Mutating a minibinder against a HAD family hydrolase

The target is a HAD family hydrolase from the TACK group, possibly a single domain of it.

Target sequence: MIKAVFVDFWRTLVAPRVSEDEYFAFRAKCLAEALMEFGYTFDFNRVLSAHKSSRRICDAVRESYFIEVPLDLELKVFLSLLDVYERGQNFMASLRNAYMRPLFNLTSTVDGAYSFLKNVRGMGFMVGLISNVYTDLEVFDVLKRYGLYDFFDSMVLSCIVGFRKPRSDIFKFALNSLHVNPDEAVMVGDDYNADIMGALNIGMKAIWFTNDHSVEYPFKADNFNSILNIIVDFSRNHHSLPSS

Starting binder: MPELERFFREALRRAFGFSDEEAEDFVRRFRRFVRNLDDLTPREYVQAFILFFAIDDGVDFDALEDLLR

Predicted structure:
């Protein structure tokens, strides 16, 4: 019997409205402006290069070990590549704000995300978030801005728990937060390896939010109405299936 | 970067108290990590090491950076 639905954040509920290149360039601009406010002036291409390099280095850790690198560590790598060694609280807070500014300025909710969360709750399912993110407060703030925050009974963020999807650790934290067994939970997400394989490996059900047809997986859809129907089928088939 | 790798192995032993085996195991794990980071400048290589060490051992990034500069 399904009791809980866990949902991914990035490119499932909230997504960029611009290309990745444009998103990265905007972040580099915000970082350069924050640096300038504290007396550090750099050529834009140097800031962009340092941003890309720090991201590449940190992503290697994230992808090799599925251990989260919190934003402050990534910012330290970024700053050190620019020979900037200031670490004061106000300075670092300004850089965090700048780094996360694209999340507030260049994103929107995915079509149907609000109605999906409302309908899942209206059907009596608990709702949780499981997300690979580098910071918590800015994610909470953007969810509040989009009116999605109050739908969640729990929010499990990799930067808080220290482990990333697809590691079983983060899924176990999420299941425990809602007091459900793996076979009572469904993961909905866009990343096949992180969300789908991660959930299946611990015994959860999983629905792939995608328009990808190259990977054979039966429980996938490209819109939230179809996702909701699959969740309902999982609940009915658990109750209505003959013993096989 | 054989020169930097040798430097890191010695730093692990002399500044951080690693045994020869511990230093070699750490460097081996670090080498696997950076194999996927093509075209690192020497400075980027040093930053990758500092980050890897901070994450692997939970040591403060800034303290490691100061010691290894």

Nothing here is measured in the lab: every structure and every effect is a computed prediction.

1. The binder takes aspartate 38 to tryptophan, arginine 43 to leucine and aspartate 60 to tryptophan. Predicted affinity is far lower, with no reliable binding mode. Leucine cannot reproduce Arg43's salt bridge to target Asp83 or its side-chain hydrogen bonding near Ser80 and Tyr85, though either bulky tryptophan could also be responsible.

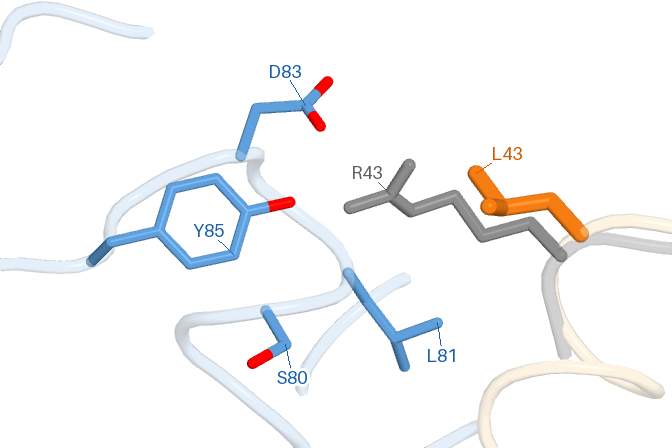
Arginine 43 to leucine, overlaid on the earlier pose, with the old side chain gray, the new orange, and target Ser80, Leu81, Asp83 and Tyr85 blue. These views use one predicted model apiece and draw its polar contacts as dashes; the text follows the consensus of the predictions, so the two can differ.

2. Phenylalanine 33 to serine with glutamate 65 to phenylalanine gives much lower predicted affinity and no dependable complex. Binder Phe33 covers target Ala60 and Val61, while Glu65 bonds to target Ser80 and Arg87. Both replacements probably mismatch their surroundings, one polar and the other greasy.

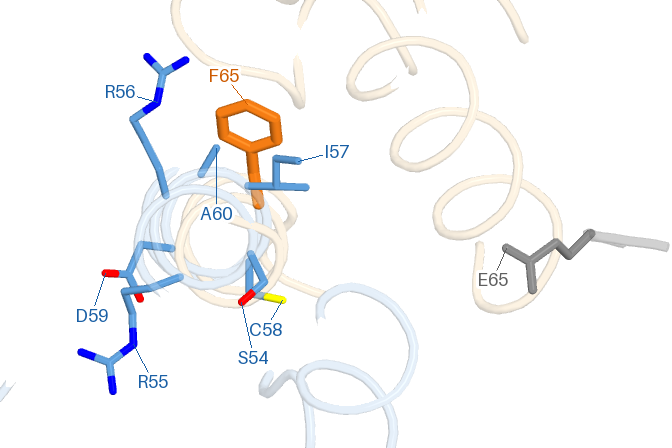
Glutamate 65 to phenylalanine, overlaid on the earlier pose, with target Ser54 through Ala60.

3. With arginine 43 to lysine and aspartate 56 to glutamine, predicted affinity is higher. Lys43 loses two hydrogen bonds but retains contact with target Leu81 and the Asp83 salt bridge, suggesting that positive charge is what counts. Binder Gln56 grazes target Tyr65, and binder Ile55 reaches target Ile67. Both mutations enter the running best.

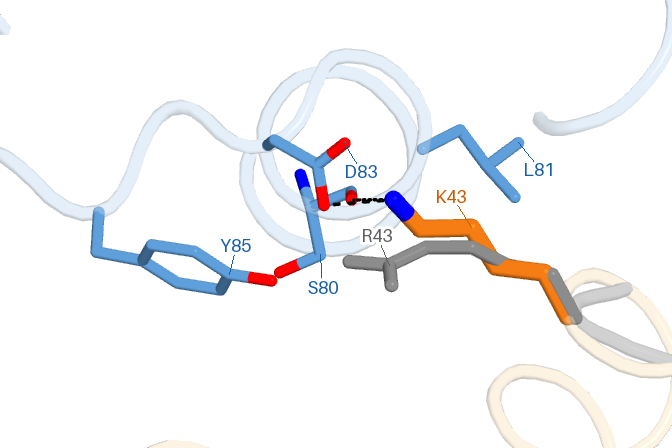
Arginine 43 to lysine, with target Ser80, Leu81, Asp83 and Tyr85.

4. Leucine 37 to threonine, glutamate 44 to arginine and aspartate 62 to glutamate send predicted affinity far lower, leaving the placement uncertain. Threonine offers less nonpolar surface to target Arg56, Ile57 and Ala60, and arginine replaces the acid that hydrogen-bonds to target Ser53. Their effects cannot be separated from that of lengthening Asp62.

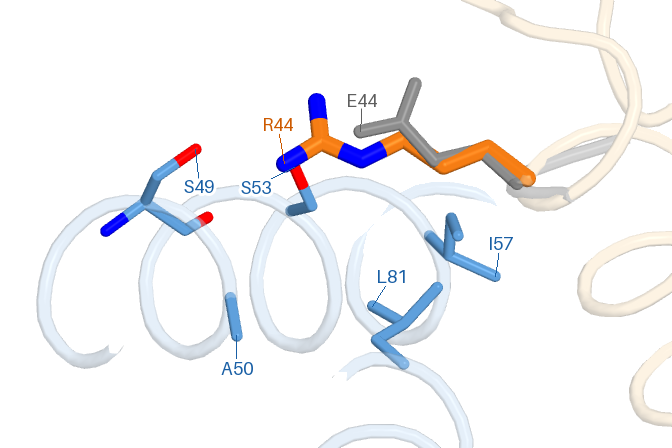
Glutamate 44 to arginine, overlaid on the earlier pose, with target Ser53, Ile57 and Leu81.

5. This mutant pairs phenylalanine 33 to leucine with alanine 48 to glutamine. Predicted affinity is much lower, and no convincing complex forms. Binder Ala48, in helix 3, rests against target Ile57, where a longer polar side chain may not fit.

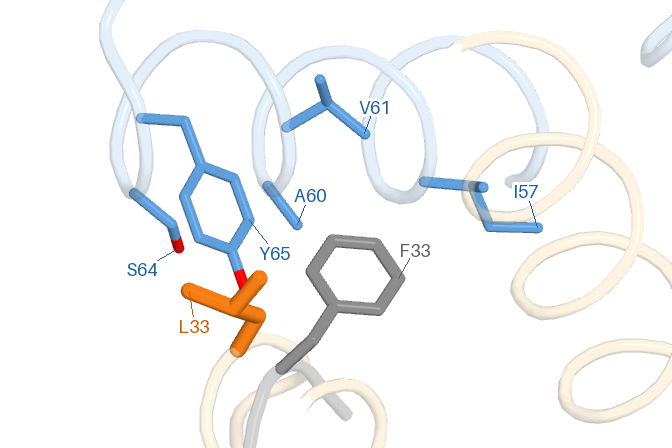
Phenylalanine 33 to leucine, overlaid on the earlier pose, with target Ala60, Val61 and Tyr65.

6. Helix 4 receives phenylalanine 61 to methionine, aspartate 62 to glutamine and glutamate 65 to phenylalanine. The result is far lower predicted affinity, without a trustworthy pose. The mutant removes two acids that pair with target Lys76 or Arg87, plus the ring lying against target Leu73, Lys76 and Val77.

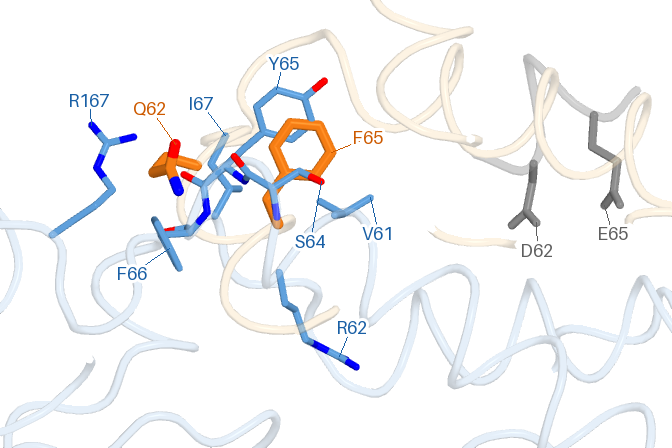
Glutamate 65 to phenylalanine and aspartate 62 to glutamine, overlaid on the earlier pose, with target Arg62, Tyr65 and Phe66.

7. After leucine 51 to tryptophan and aspartate 62 to alanine, predicted affinity is far lower and the binder finds no clear position. Leu51 nestles among target Ile57, Cys58, Val61, Leu73 and Val77, a site tryptophan may overfill. Alanine also forfeits Asp62's two salt bridges.

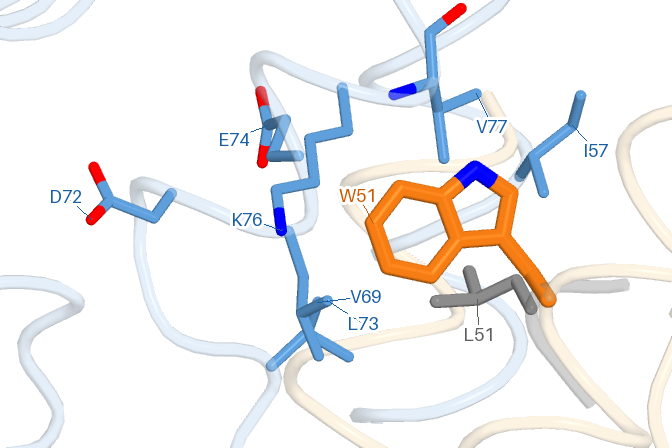
Leucine 51 to tryptophan, overlaid on the earlier pose, with target Ile57, Leu73 and Val77.

8. Phenylalanine 61 to tyrosine plus glutamate 65 to arginine leaves predicted affinity much lower and the complex unresolved. Tyrosine brings a hydroxyl to a largely nonpolar contact, and binder Arg65 would probably repel target Arg87, the glutamate's former partner.

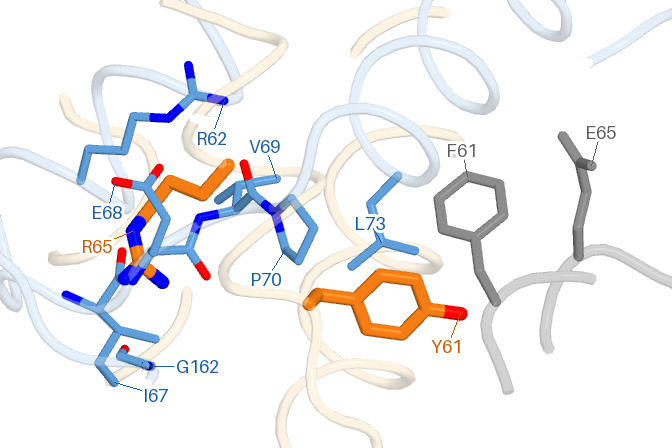
Phenylalanine 61 to tyrosine and glutamate 65 to arginine, overlaid on the earlier pose, with target Ile67, Val69 and Leu73.

9. Isoleucine 55 to leucine accompanies glutamate 65 to arginine, and predicted affinity is again far lower, with no credible pose. Leucine preserves the nonpolar character facing target Val61 and Ile67, so the recurring charge reversal is the likelier cause.

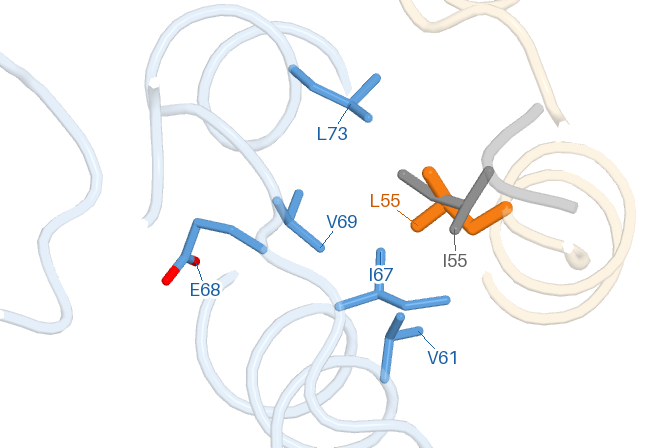
Isoleucine 55 to leucine, with target Val61, Ile67, Val69 and Leu73.

10. For isoleucine 55 to methionine with aspartate 62 to tryptophan, predicted affinity is lower. Met55 extends its contacts to target Val69 and Leu73, while Trp62 lies against target Lys76, Arg87 and Met92. The extra packing apparently cannot offset Asp62's lost salt bridges, even with binder Asp66 now pairing with Arg87.

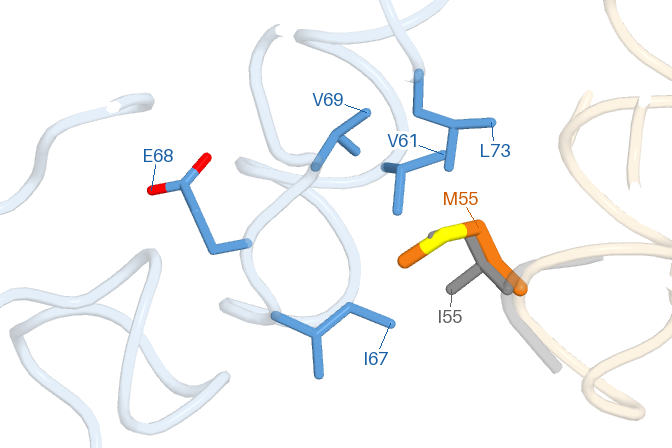
Isoleucine 55 to methionine, with target Val61, Ile67, Val69 and Leu73.

11. Glutamate 5 to aspartate, phenylalanine 33 to leucine and glutamate 65 to aspartate yield higher predicted affinity. Leu33 adds target Tyr65 to its contacts, which points to Gln48 as the problem in mutant 5. Asp65 keeps the hydrogen bond to target Ser80 but loses the Arg87 salt bridge, and Asp5 has no steady target contact. All three join the running best, their individual contributions unknown.

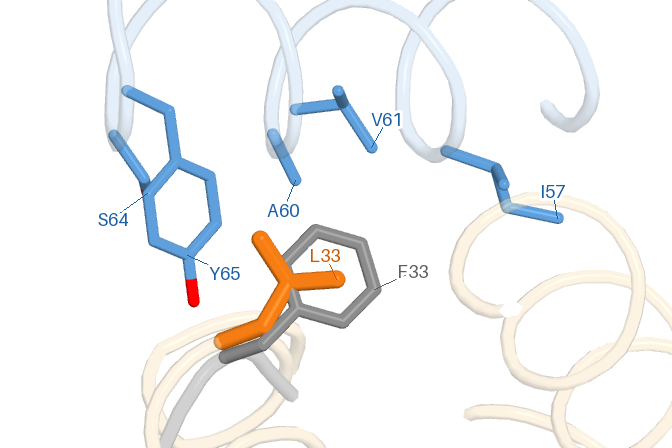
Phenylalanine 33 to leucine, with target Ala60, Val61, Ser64 and Tyr65.

12. Aspartate 60 to glutamate and arginine 69 to methionine make predicted affinity far lower. Glu60 loses a faint contact with target Lys76, and Met69 only brushes target Tyr85, against which the arginine rests. Binder Lys43 also loses hydrogen bonds to target Ser80 and Tyr85, suggesting that this edge of the interface loosens.

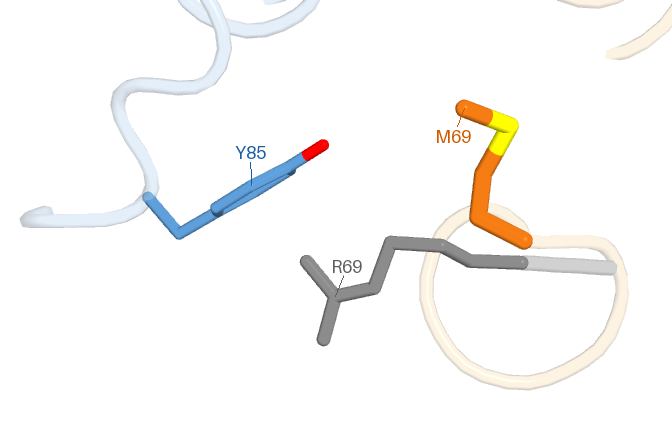
Arginine 69 to methionine, with target Tyr85.

13. With leucine 33 to valine and aspartate 66 to alanine, predicted affinity comes out higher. Val33 touches target Ser64 as well as Ala60, Val61 and Tyr65, and binder Leu51 and Ile55 both reach target Val69. The smaller side chain may allow closer seating, although Ala66, without steady target contact, could help indirectly. This becomes the running best.

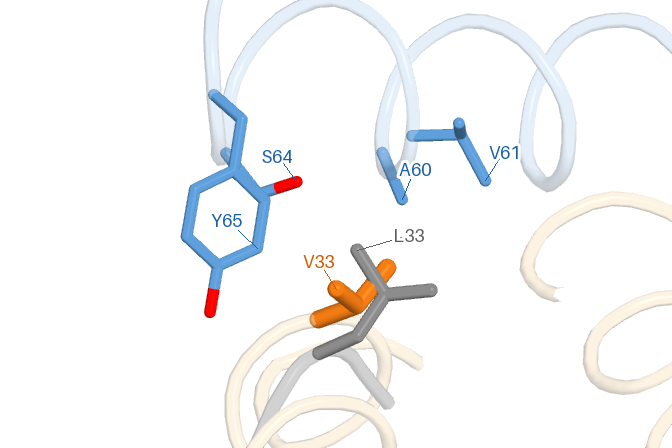
Leucine 33 to valine, with target Ala60, Val61, Ser64 and Tyr65.

14. Valine 33 to leucine combined with asparagine 36 to leucine gives lower predicted affinity. Leu33 gives up target Ser64 and Tyr65, and binder Leu51 loses target Val69. Leu36, in a loop, merely skims Ser64. This fits a preference for valine at 33 without isolating it.

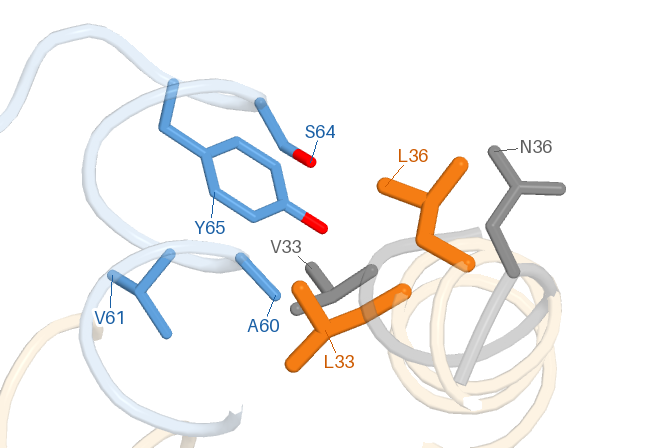
Valine 33 to leucine and asparagine 36 to leucine, with target Ala60, Val61, Ser64 and Tyr65.

15. Valine 33 to leucine and asparagine 36 to leucine return alongside leucine 51 to alanine. Predicted affinity is far lower than for the running best. Ala51 scarcely reaches target Val61, Leu73 and Val77 and loses Ile57, Cys58 and Val69 entirely. Only this mutation differs from mutant 14, so the further drop likely reflects an underfilled hydrophobic site.

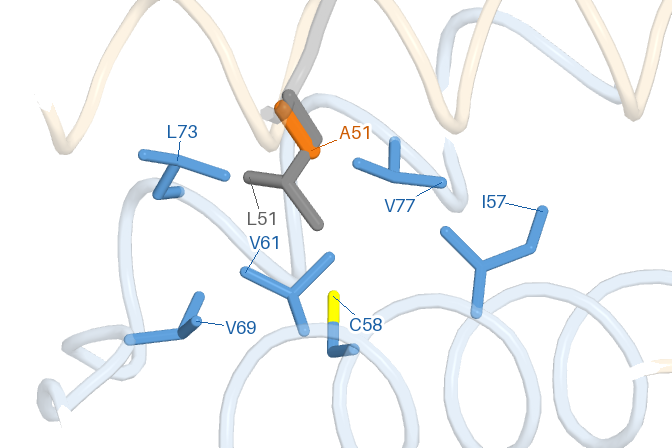
Leucine 51 to alanine, with target Ile57, Cys58, Val61, Val69, Leu73 and Val77.

The best design overall is mutant 13, with far higher predicted affinity than the start. It carries Asp5, Val33, Lys43, Gln56, Asp65 and Ala66.

Final binder: MPELDRFFREALRRAFGFSDEEAEDFVRRFRRVVRNLDDLTPKEYVQAFILFFAIQDGVDFDALDALLR

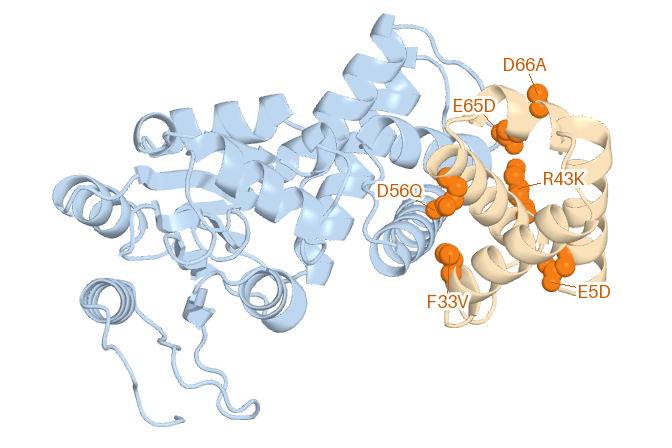
The final complex, target pale blue and binder pale orange, with side chains that differ from the start as orange spheres.

The predictions favor a hydrophobic center, with binder Leu51, Ile55 and Phe61 covering the target surface around Val61, Val69, Leu73 and Val77. Compact nonpolar residues flank it: valine at 33 against target Ala60 and Tyr65, and alanine at 48 against target Ile57.

Around this center they favor lysine at 43 for target Asp83, aspartate at 62 for target Lys76 and Arg87, aspartate at 65 for target Ser80, and arginine at 69 against target Tyr85. Binder Leu37 and Asp38 hold target Arg56, and Glu44 bonds to target Ser53.

The clearest thing to avoid is shrinking Leu51. Combined mutations also argue against tryptophan at 51, glutamine at 48, replacing Asp62, and phenylalanine or arginine at 65.